Editing an antibody Fv against Kushneria TusC

The starting design was an antibody Fv modelled against the sulfurtransferase TusC from Kushneria, with its CDR-H3 loop at the centre of the interface. Every structure and binding change here is a computational prediction, not an observation.

Target: MESKSILVVVRHPPHGSSWVREGLETALVGAALGQPPNLLFSGDGILALLAHQQRGALGQKGSAAMLEGLSLYDIEPLWYDRHSLEARGLDASQLIPGCQQASTADMIARHDVVMSF

Starting Fv: VH: QVQLVQSGAEVKKPGASVKVSCKVSGYKYVKPLGHWVRQAPGKGLEWMGGFNVKNDEPIYAQKFQGRVTMTEDTSTDTAYMELSSLRSEDTAVYYCATDYTFDPDLLDFDPWGQGTLVTVSS VL: QSVVTQPPSVSAAPGQKVTISCSGSSSDTGKLYFSWYQQLPGTAPKLLIYDNKYRPSGIPDRFSGSKSGTSATLGITGLQTGDEADYYCGTSDESLGGVVFGGGTKLTVL

A model of the two together, with the target as the first chain:
């Protein structure tokens, strides 16, 4: 029988809080329960996807490792909000591999359950 | 990976209707939104319409408004395009395609179905 | 009235570079976004470039896209005989909700 589609939105930056880690852990719990969510980085959350961020410098070491392994848990692609990227003057070539462009509004409209971090 | 498989070729007389199907499979948890594009022999691509994200209401290209109906059967993951009052100018290959980006401002299509030839002749 | 113009044909030798232009017109309502499609003979189109310049996974980097104003350019380097195809640009508009395709460009590799 159909399970509900789940979207996890990460809106907070990787520095200065545990929001990114909590969002990733929530996504991994969903995957472990057989319901891998879609994972979308929006707003300042897209900064967690930058390929050149120094590992460990901002307490991000565990989060970077989680991001690299997400496809093994059927959490793929890593969605990012196009408008948030453009607003910050960033280009998709600056992101880690495995990212896919979307809009936050479209992704929210397509899912039954949305959790924000 | 997402796959689109369309119904077989059809031959119709002017004034008839045709209904082309497109079975969607291989998506994970969220079905991509369907669109229809046609190509007359030796001619270019022409967008006919597709579904929006808010509800089951399709948006039709103005040229086809009033003659085209696009529907989905969620129990079978099958999309349909029906074109009525057929004319010889409607002879074309009809493709279903899905949105590549999940962004309503960007209508980029990948993957595409294999195409369905519809021939309208007397 | 949206009209999208492409040259009807281009040609170049194997190993060379070619560019294909796409000119949008009459967009008073928003920002144009360009996509590019390759259609090999007898096949469905395949997405090469989305959002003006990005490649889907699996598209080699010898295909590139750029935008300047209401115009877009597809670049193909290291031309191969297998690149002989029809190439279409598609334009979309934030306010219109539809796609307008160019008339297509036939690429011949000589």
């Amino acid at each position: 029988m159909e399970s509900k589609s789940i979207l996890v939105v990460v809106r907070h930056p990787p520095h200065g809080s545990s929001w990114v880690r909590e969002g990733l852990e929530t996504a991994l719990v969903g995957a472990a329960l057989g319901q891998p969510p879609n994972l979308l980085f929006s707003g300042d959350g897209i900064l967690a996807l930058l390929a050149h961020q120094q590992r460990g410098a901002l307490g991000q070491k565990g989060s970077a490792a989680m991001l690299e392994g997400l496809s093994l848990y059927d959490i793929e692609p890593l969605w990012y909000d196009r408008h948030s990227l453009e607003a910050r003057g960033l280009d998709a070539s600056q992101l880690i591999p495995g990212c896919q462009q979307a809009s936050t509004a479209d992704m929210i409209a397509r899912h039954d359950v949305v959790m924000s971090f | 990976q997402v796959q689109l498989v369309q119904s077989g070729a059809e031959v119709k007389k002017p004034g008839a209707s045709v209904k082309v199907s497109c079975k969607v499979s291989g998506y994970k948890y969220v079905k991509p939104l369907g669109h229809w594009v046609r190509q007359a022999p030796g001619k270019g691509l022409e967008w006919m319409g597709g579904f929006n994200v808010k509800n089951d209401e399709p948006i039709y290209a103005q040229k086809f408004q009033g003659r085209v109906t696009m529907t989905e059967d969620t129990s079978t993951d099958t999309a349909y395009m029906e074109l009525s009052s057929l004319r010889s100018e409607d002879t074309a290959v009809y493709y279903c395609a899905t949105d590549y980006t999940f962004d309503p401002d960007l209508l980029d299509f990948d993957p595409w179905g294999q195409g369905t030839l519809v021939t309208v002749s007397s | 009235q949206s009209v999208v113009t492409q040259p009807p044909s281009v040609s170049a030798a194997p190993g060379q570079k070619v560019t294909i232009s796409c000119s949008g017109s009459s967009s008073d309502t928003g920002k144009l976004y360009f996509s590019w499609y390759q259609q090999l003979p007898g096949t469905a189109p395949k997405l090469l470039i989305y959002d003006n310049k990005y490649r889907p996974s699996g598209i080699p980097d010898r295909f590139s896209g750029s935008k300047s104003g209401t115009s877009a350019t597809l670049g193909i380097t290291g031309l191969q005989t297998g690149d002989e195809a029809d190439y279409y640009c598609g334009t979309s508009d934030e306010s219109l909700g539809g796609v307008v395709f160019g008339g297509g460009t036939k690429l011949t590799v000589l």

Numbering is sequential along each chain. Binder residues carry VH or VL, and the rest are the target's.

CDR-H3 lay along Q100 to S103, with VH F102 against W79, M107 and R110. Its aspartates formed salt bridges with R82 and R110. CDR-H1 reached P36, E76 and H111, while the VL side met R82, Q101, D91 and A92. Each step was compared with the baseline, meaning the best design up to then.

Step 1. VH Y100F + VH F102Y was predicted to reduce affinity sharply. VH Y100 had packed on Q100, and VH F102 on W79, M107 and R110. The edits only removed one hydroxyl and added another, yet no reliable pose emerged. A hydroxyl may suit the largely greasy W79/M107 patch poorly, though either edit could be responsible.

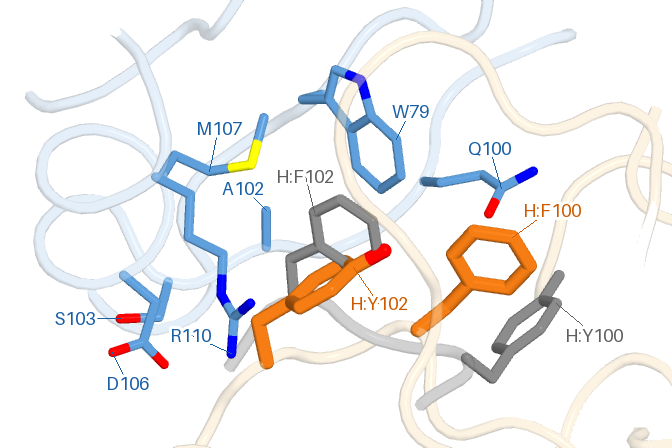
VH F102Y and VH Y100F near W79, Q100, M107 and R110, with old side chains gray, new ones orange and target residues blue. The close-ups each come from a single predicted structure, whose polar contacts are dashed; the text counts only contacts that most of the models share.

Step 2. VH L33D + VH L106N was a large predicted loss for binding. The leucines had rested on R110 and R82 respectively, and the variant could not be placed with confidence. Arginine has a hydrocarbon stem, which short polar side chains probably cover less well.

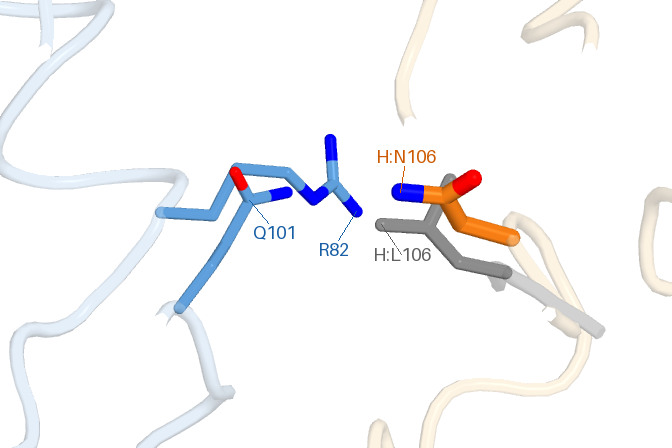
VH L106N near R82 and Q101, overlaid on the earlier pose.

Step 3. VH Y29Q + VH D105Q came out as probably a much worse binder. VH Y29 had packed on P36 and hydrogen-bonded to the G34 backbone, while VH D105 paired with R82. The glutamines removed a ring and a charge, and the uncertain pose left it unclear which mattered.

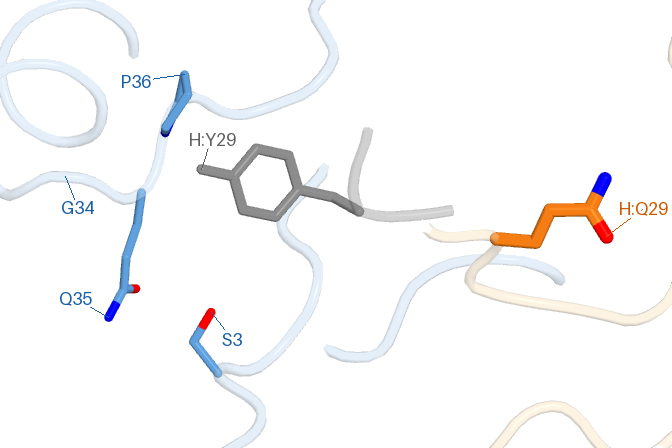
VH Y29Q near G34, Q35 and P36, overlaid on the earlier pose.

Step 4. VH Y100W + VH D103F was expected to weaken binding greatly, and gave no dependable pose. VH D103 had bridged to R82 while fitting against A102 and S103. Phenylalanine cannot make that salt bridge, and the bulkier tryptophan may have crowded Q100.

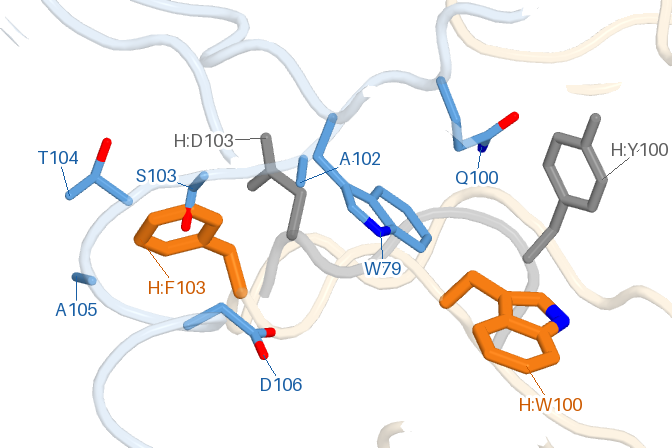
VH D103F and VH Y100W near Q100, A102, S103 and D106, overlaid on the earlier pose.

Step 5. VH V53I + VL Y54R was a heavy loss for modelled binding. VH V53 had touched D106, and VL Y54 had lain on D91 and A92, hydrogen-bonding to D91. Arginine might seem a natural partner for D91, but no convincing pose resulted. The ring's shape may have mattered more than charge.

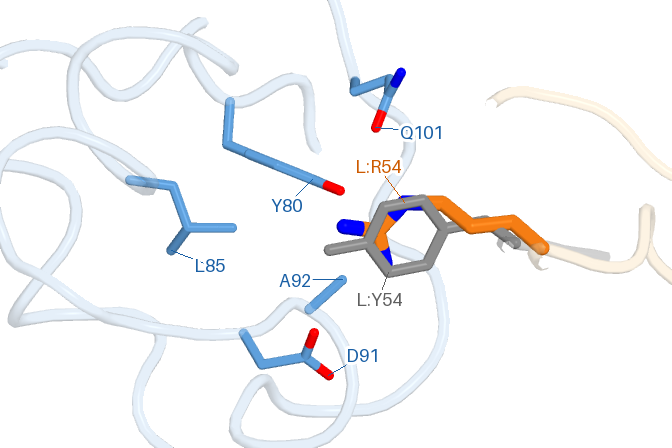
VL Y54R near L85, D91 and A92.

Step 6. VH D99E + VL Y50W was probably a neutral change in predicted binding, and the baseline stayed. The longer VH E99 kept the R110 salt bridge without sitting close to the like-charged D106. VL W50 packed on Q101 as tyrosine had. Elsewhere, gains and losses were mixed, including loss of the VH D103 backbone hydrogen bond to D106.

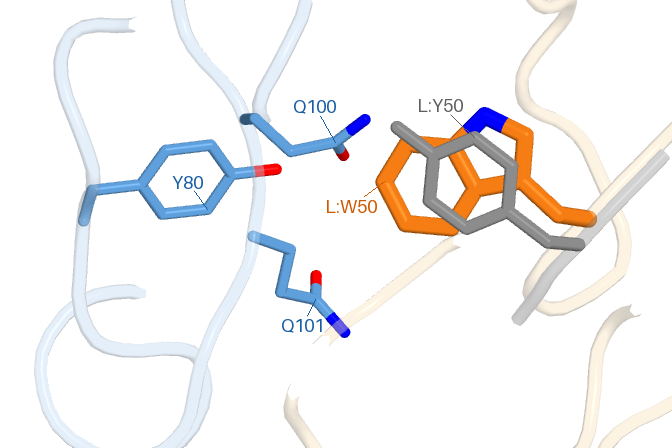
VL Y50W near Y80, Q100 and Q101.

Step 7. VH D103E + VH L106Y was predicted to reduce affinity. Both original residues had contacted R82, and the variant's placement was uncertain. Glutamate preserved the charge, so the extra bulk at one or both positions is a plausible cause.

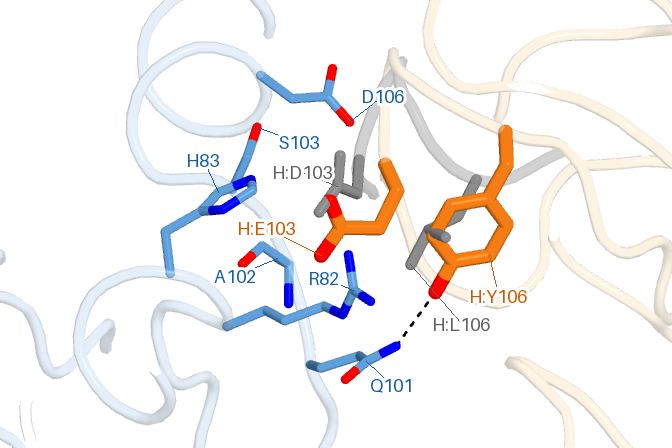
VH D103E and VH L106Y near R82, A102, S103 and D106.

Step 8. VH D99E + VH T101N was a predicted gain for binding and became the baseline. VH E99 again kept R110 and avoided D106. VH T101 had only grazed Q100 and Q101, whereas asparagine packed on Q101 and hydrogen-bonded to its backbone. Comparison with step 6 points toward the new amide, although neither edit was tested alone.

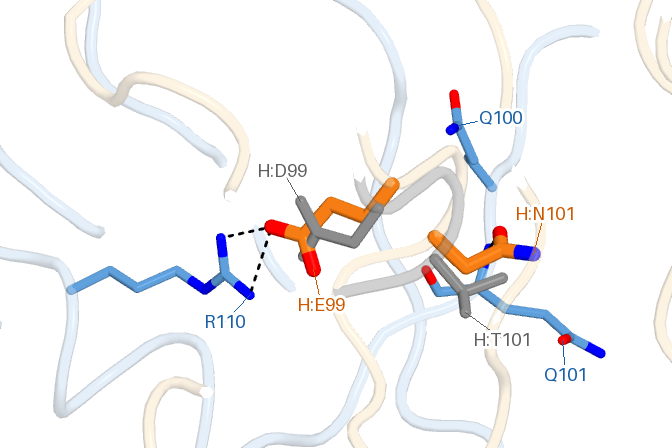
VH T101N and VH D99E near Q100, Q101 and R110.

Step 9. VH D105E + VL Y54K was modelled as probably a worse binder. VH E105 retained the R82 salt bridge. VL K54, however, gave up the tyrosine's packing and hydrogen bonds at D91 and A92 and turned to Q101, which VH N101 let go. As in step 5, a positive charge seemed a poor substitute for the ring.

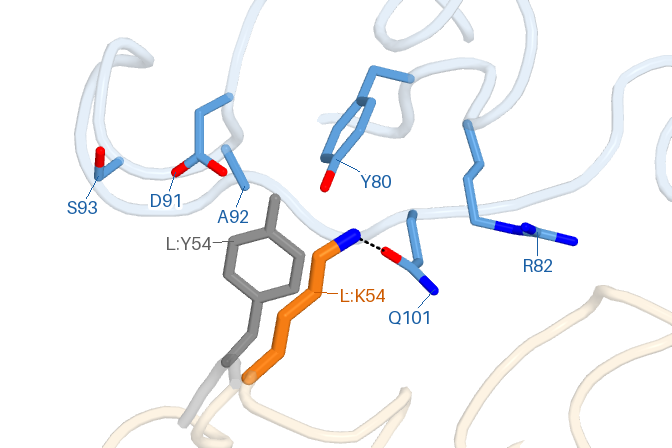
VL Y54K near D91, A92 and Q101.

Step 10. VH P104S + VL Y33I was predicted to enhance affinity, and both edits were carried forward. Proline had merely rested on D106. Serine, which has a backbone NH and a hydroxyl, hydrogen-bonded to it through both backbone and side chain. That plausibly outweighed VL I33 leaving R82 and VH D105 losing its salt bridge there. Meanwhile, VH N101 switched its hydrogen bond to Q100, and CDR-H1 picked up S5 and the D74 backbone.

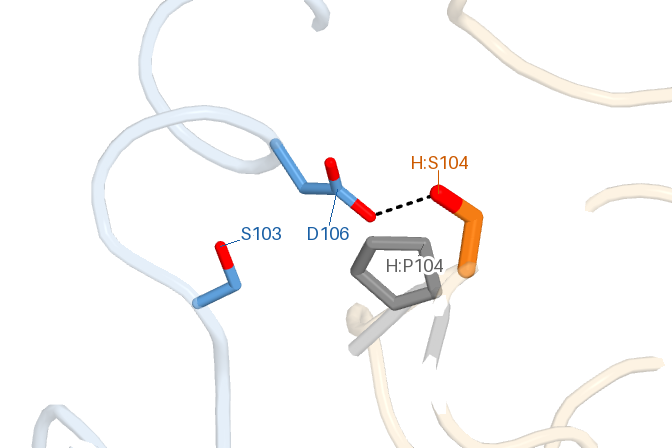
VH P104S near S103 and D106.

Step 11. VH Y100H + VH F102E was a severe loss for computed binding, with no trustworthy pose. Histidine offered a smaller ring to Q100, and glutamate put a charge where phenylalanine had covered W79 and M107. Nearby R110 apparently could not compensate.

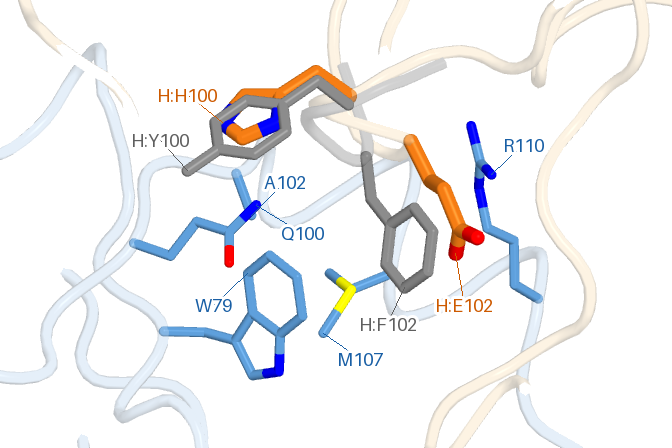
VH F102E and VH Y100H near W79, Q100, M107 and R110, overlaid on the earlier pose.

Step 12. VH N101T + VH S104P was, by prediction, probably a far worse binder. Restoring these starting residues removed their positions' hydrogen bonds to Q100 and D106, and CDR-H1 lost S5 and D74. The VH D105 salt bridge to R82 returned but was not enough. This supports the value of the two polar residues as a pair.

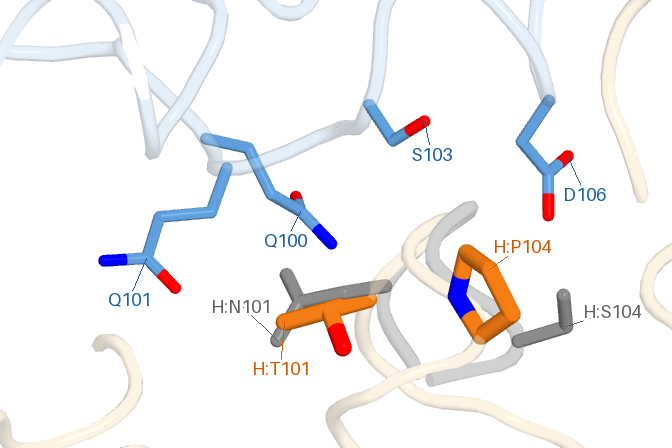
VH S104P and VH N101T near Q100, Q101 and D106.

Step 13. VH Y100G + VL Y54P was expected to cut affinity steeply, and the pose was unresolved. The edits stripped away the rings lying on Q100 and on D91 and A92. Glycine and proline may also have disturbed the loop shapes.

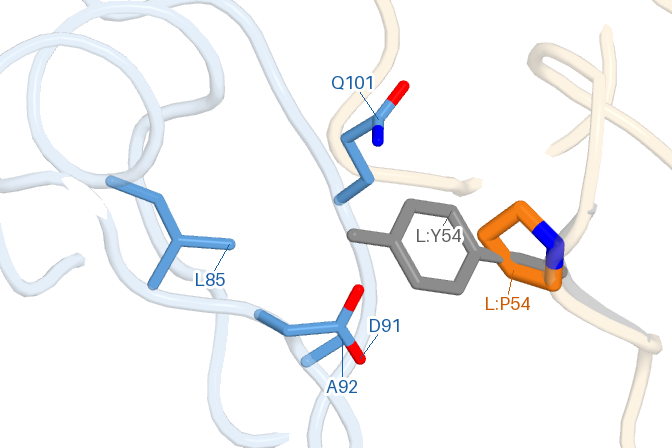
VL Y54P near D91, A92 and Q101, overlaid on the earlier pose.

Step 14. VH D105E + VH L107P was a gain for predicted binding and became the baseline. Neither new residue touched the target consistently, so direct contacts do not explain it. Elsewhere, VH D103 gained a hydrogen bond to Q101 and VL E94 a salt bridge with R82, although VH E99 drew close to D106. Proline may have favored a useful CDR-H3 shape.

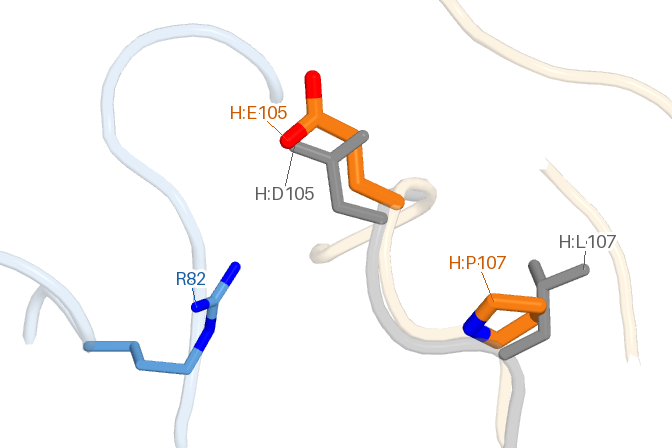
VH D105E and VH L107P with R82.

Step 15. VH D103G + VL D51Y was scored as probably a much weaker binder in the model. VL Y51 replaced an acid near E86 with a hydrogen bond to it and added packing on R82 and E86. But glycine lost the VH D103 salt bridge to R82, its hydrogen bonds to Q101 and D106, and its packing on A102 and S103. VH N101 and VH L106 also lost contacts, suggesting that the aspartate organized the loop.

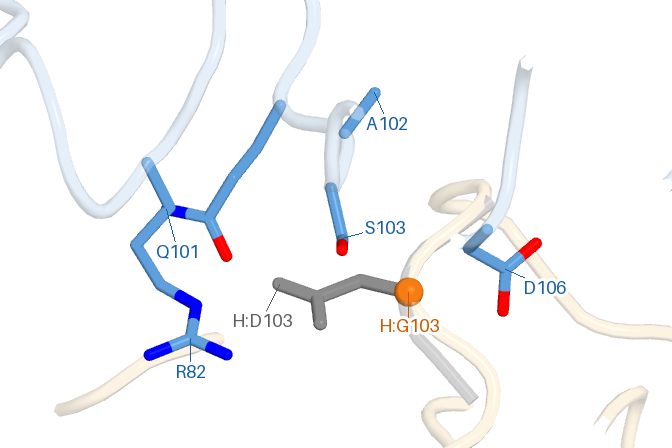
VH D103G near R82, Q101, S103 and D106.

Step 16. VH Y29H + VL D51G was predicted to roughly preserve affinity and was not kept. Histidine retained the tyrosine's hydrogen bond to the P36 backbone, while its packing shifted from S5 and P36 to P37 and N38. Glycine gave up Q101 but removed the like charge near E86, perhaps an even trade. VH K28 exchanged its backbone partners for a salt bridge with D74.

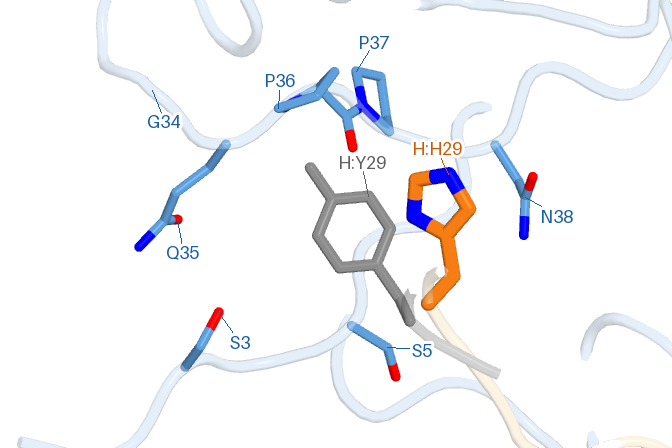
VH Y29H near S5, P36, P37 and N38.

Step 17. VH L106F + VL Y50R was a major predicted loss for binding. Phenylalanine still packed on R82, but arginine abandoned the tyrosine's place on Q101 and only brushed Q100. VH D103 lost its bond to Q101, and VL Y54 its packing on D91. Since tryptophan was tolerated in step 6, the missing ring at VL 50 is a likely contributor.

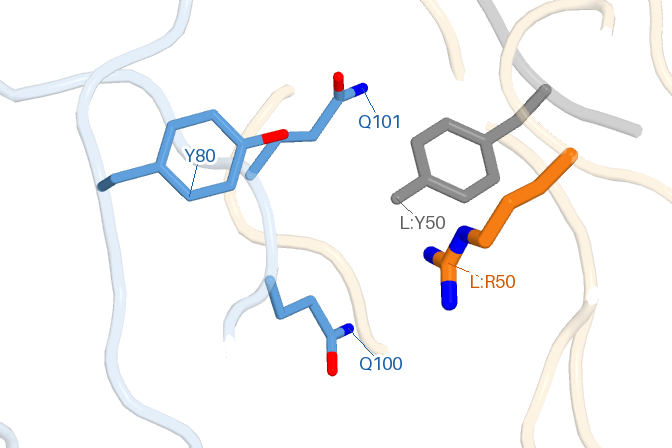
VL Y50R near Y80, Q100 and Q101.

The best design came from step 14 and carried VH D99E + T101N + P104S + D105E + L107P, along with VL Y33I. It had a confidently modelled interface and was predicted to bind far better than the start.

Final Fv: VH: QVQLVQSGAEVKKPGASVKVSCKVSGYKYVKPLGHWVRQAPGKGLEWMGGFNVKNDEPIYAQKFQGRVTMTEDTSTDTAYMELSSLRSEDTAVYYCATEYNFDSELPDFDPWGQGTLVTVSS VL: QSVVTQPPSVSAAPGQKVTISCSGSSSDTGKLIFSWYQQLPGTAPKLLIYDNKYRPSGIPDRFSGSKSGTSATLGITGLQTGDEADYYCGTSDESLGGVVFGGGTKLTVL

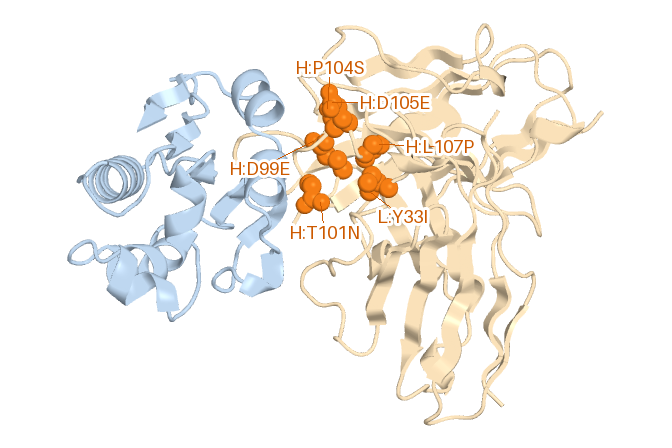
The final complex, with the target pale blue, the binder pale orange and side chains changed from the start as orange spheres.

For this target, the predictions favor a CDR-H3 that combines rings with compact polar side chains. That means tyrosine at VH 100 against Q100, phenylalanine at VH 102 on W79 and M107, and aspartate at VH 103 for R82. They also favor hydrogen-bonding residues at VH 101 and VH 104, here asparagine for Q100 and serine for D106, and an acid at VH 99 for R110. Around that core, they favor leucines at VH 33 and VH 106 against the arginines, and aromatics at VH 29, VL 50 and VL 54.

The changes to avoid appear to be polar groups at VH 102, a larger or missing side chain at VH 103, and positive charges in place of the rings at VL 50 and VL 54. A salt bridge from VH 105 looked dispensable. Because every edit came paired with another, these preferences for individual positions remain inferences.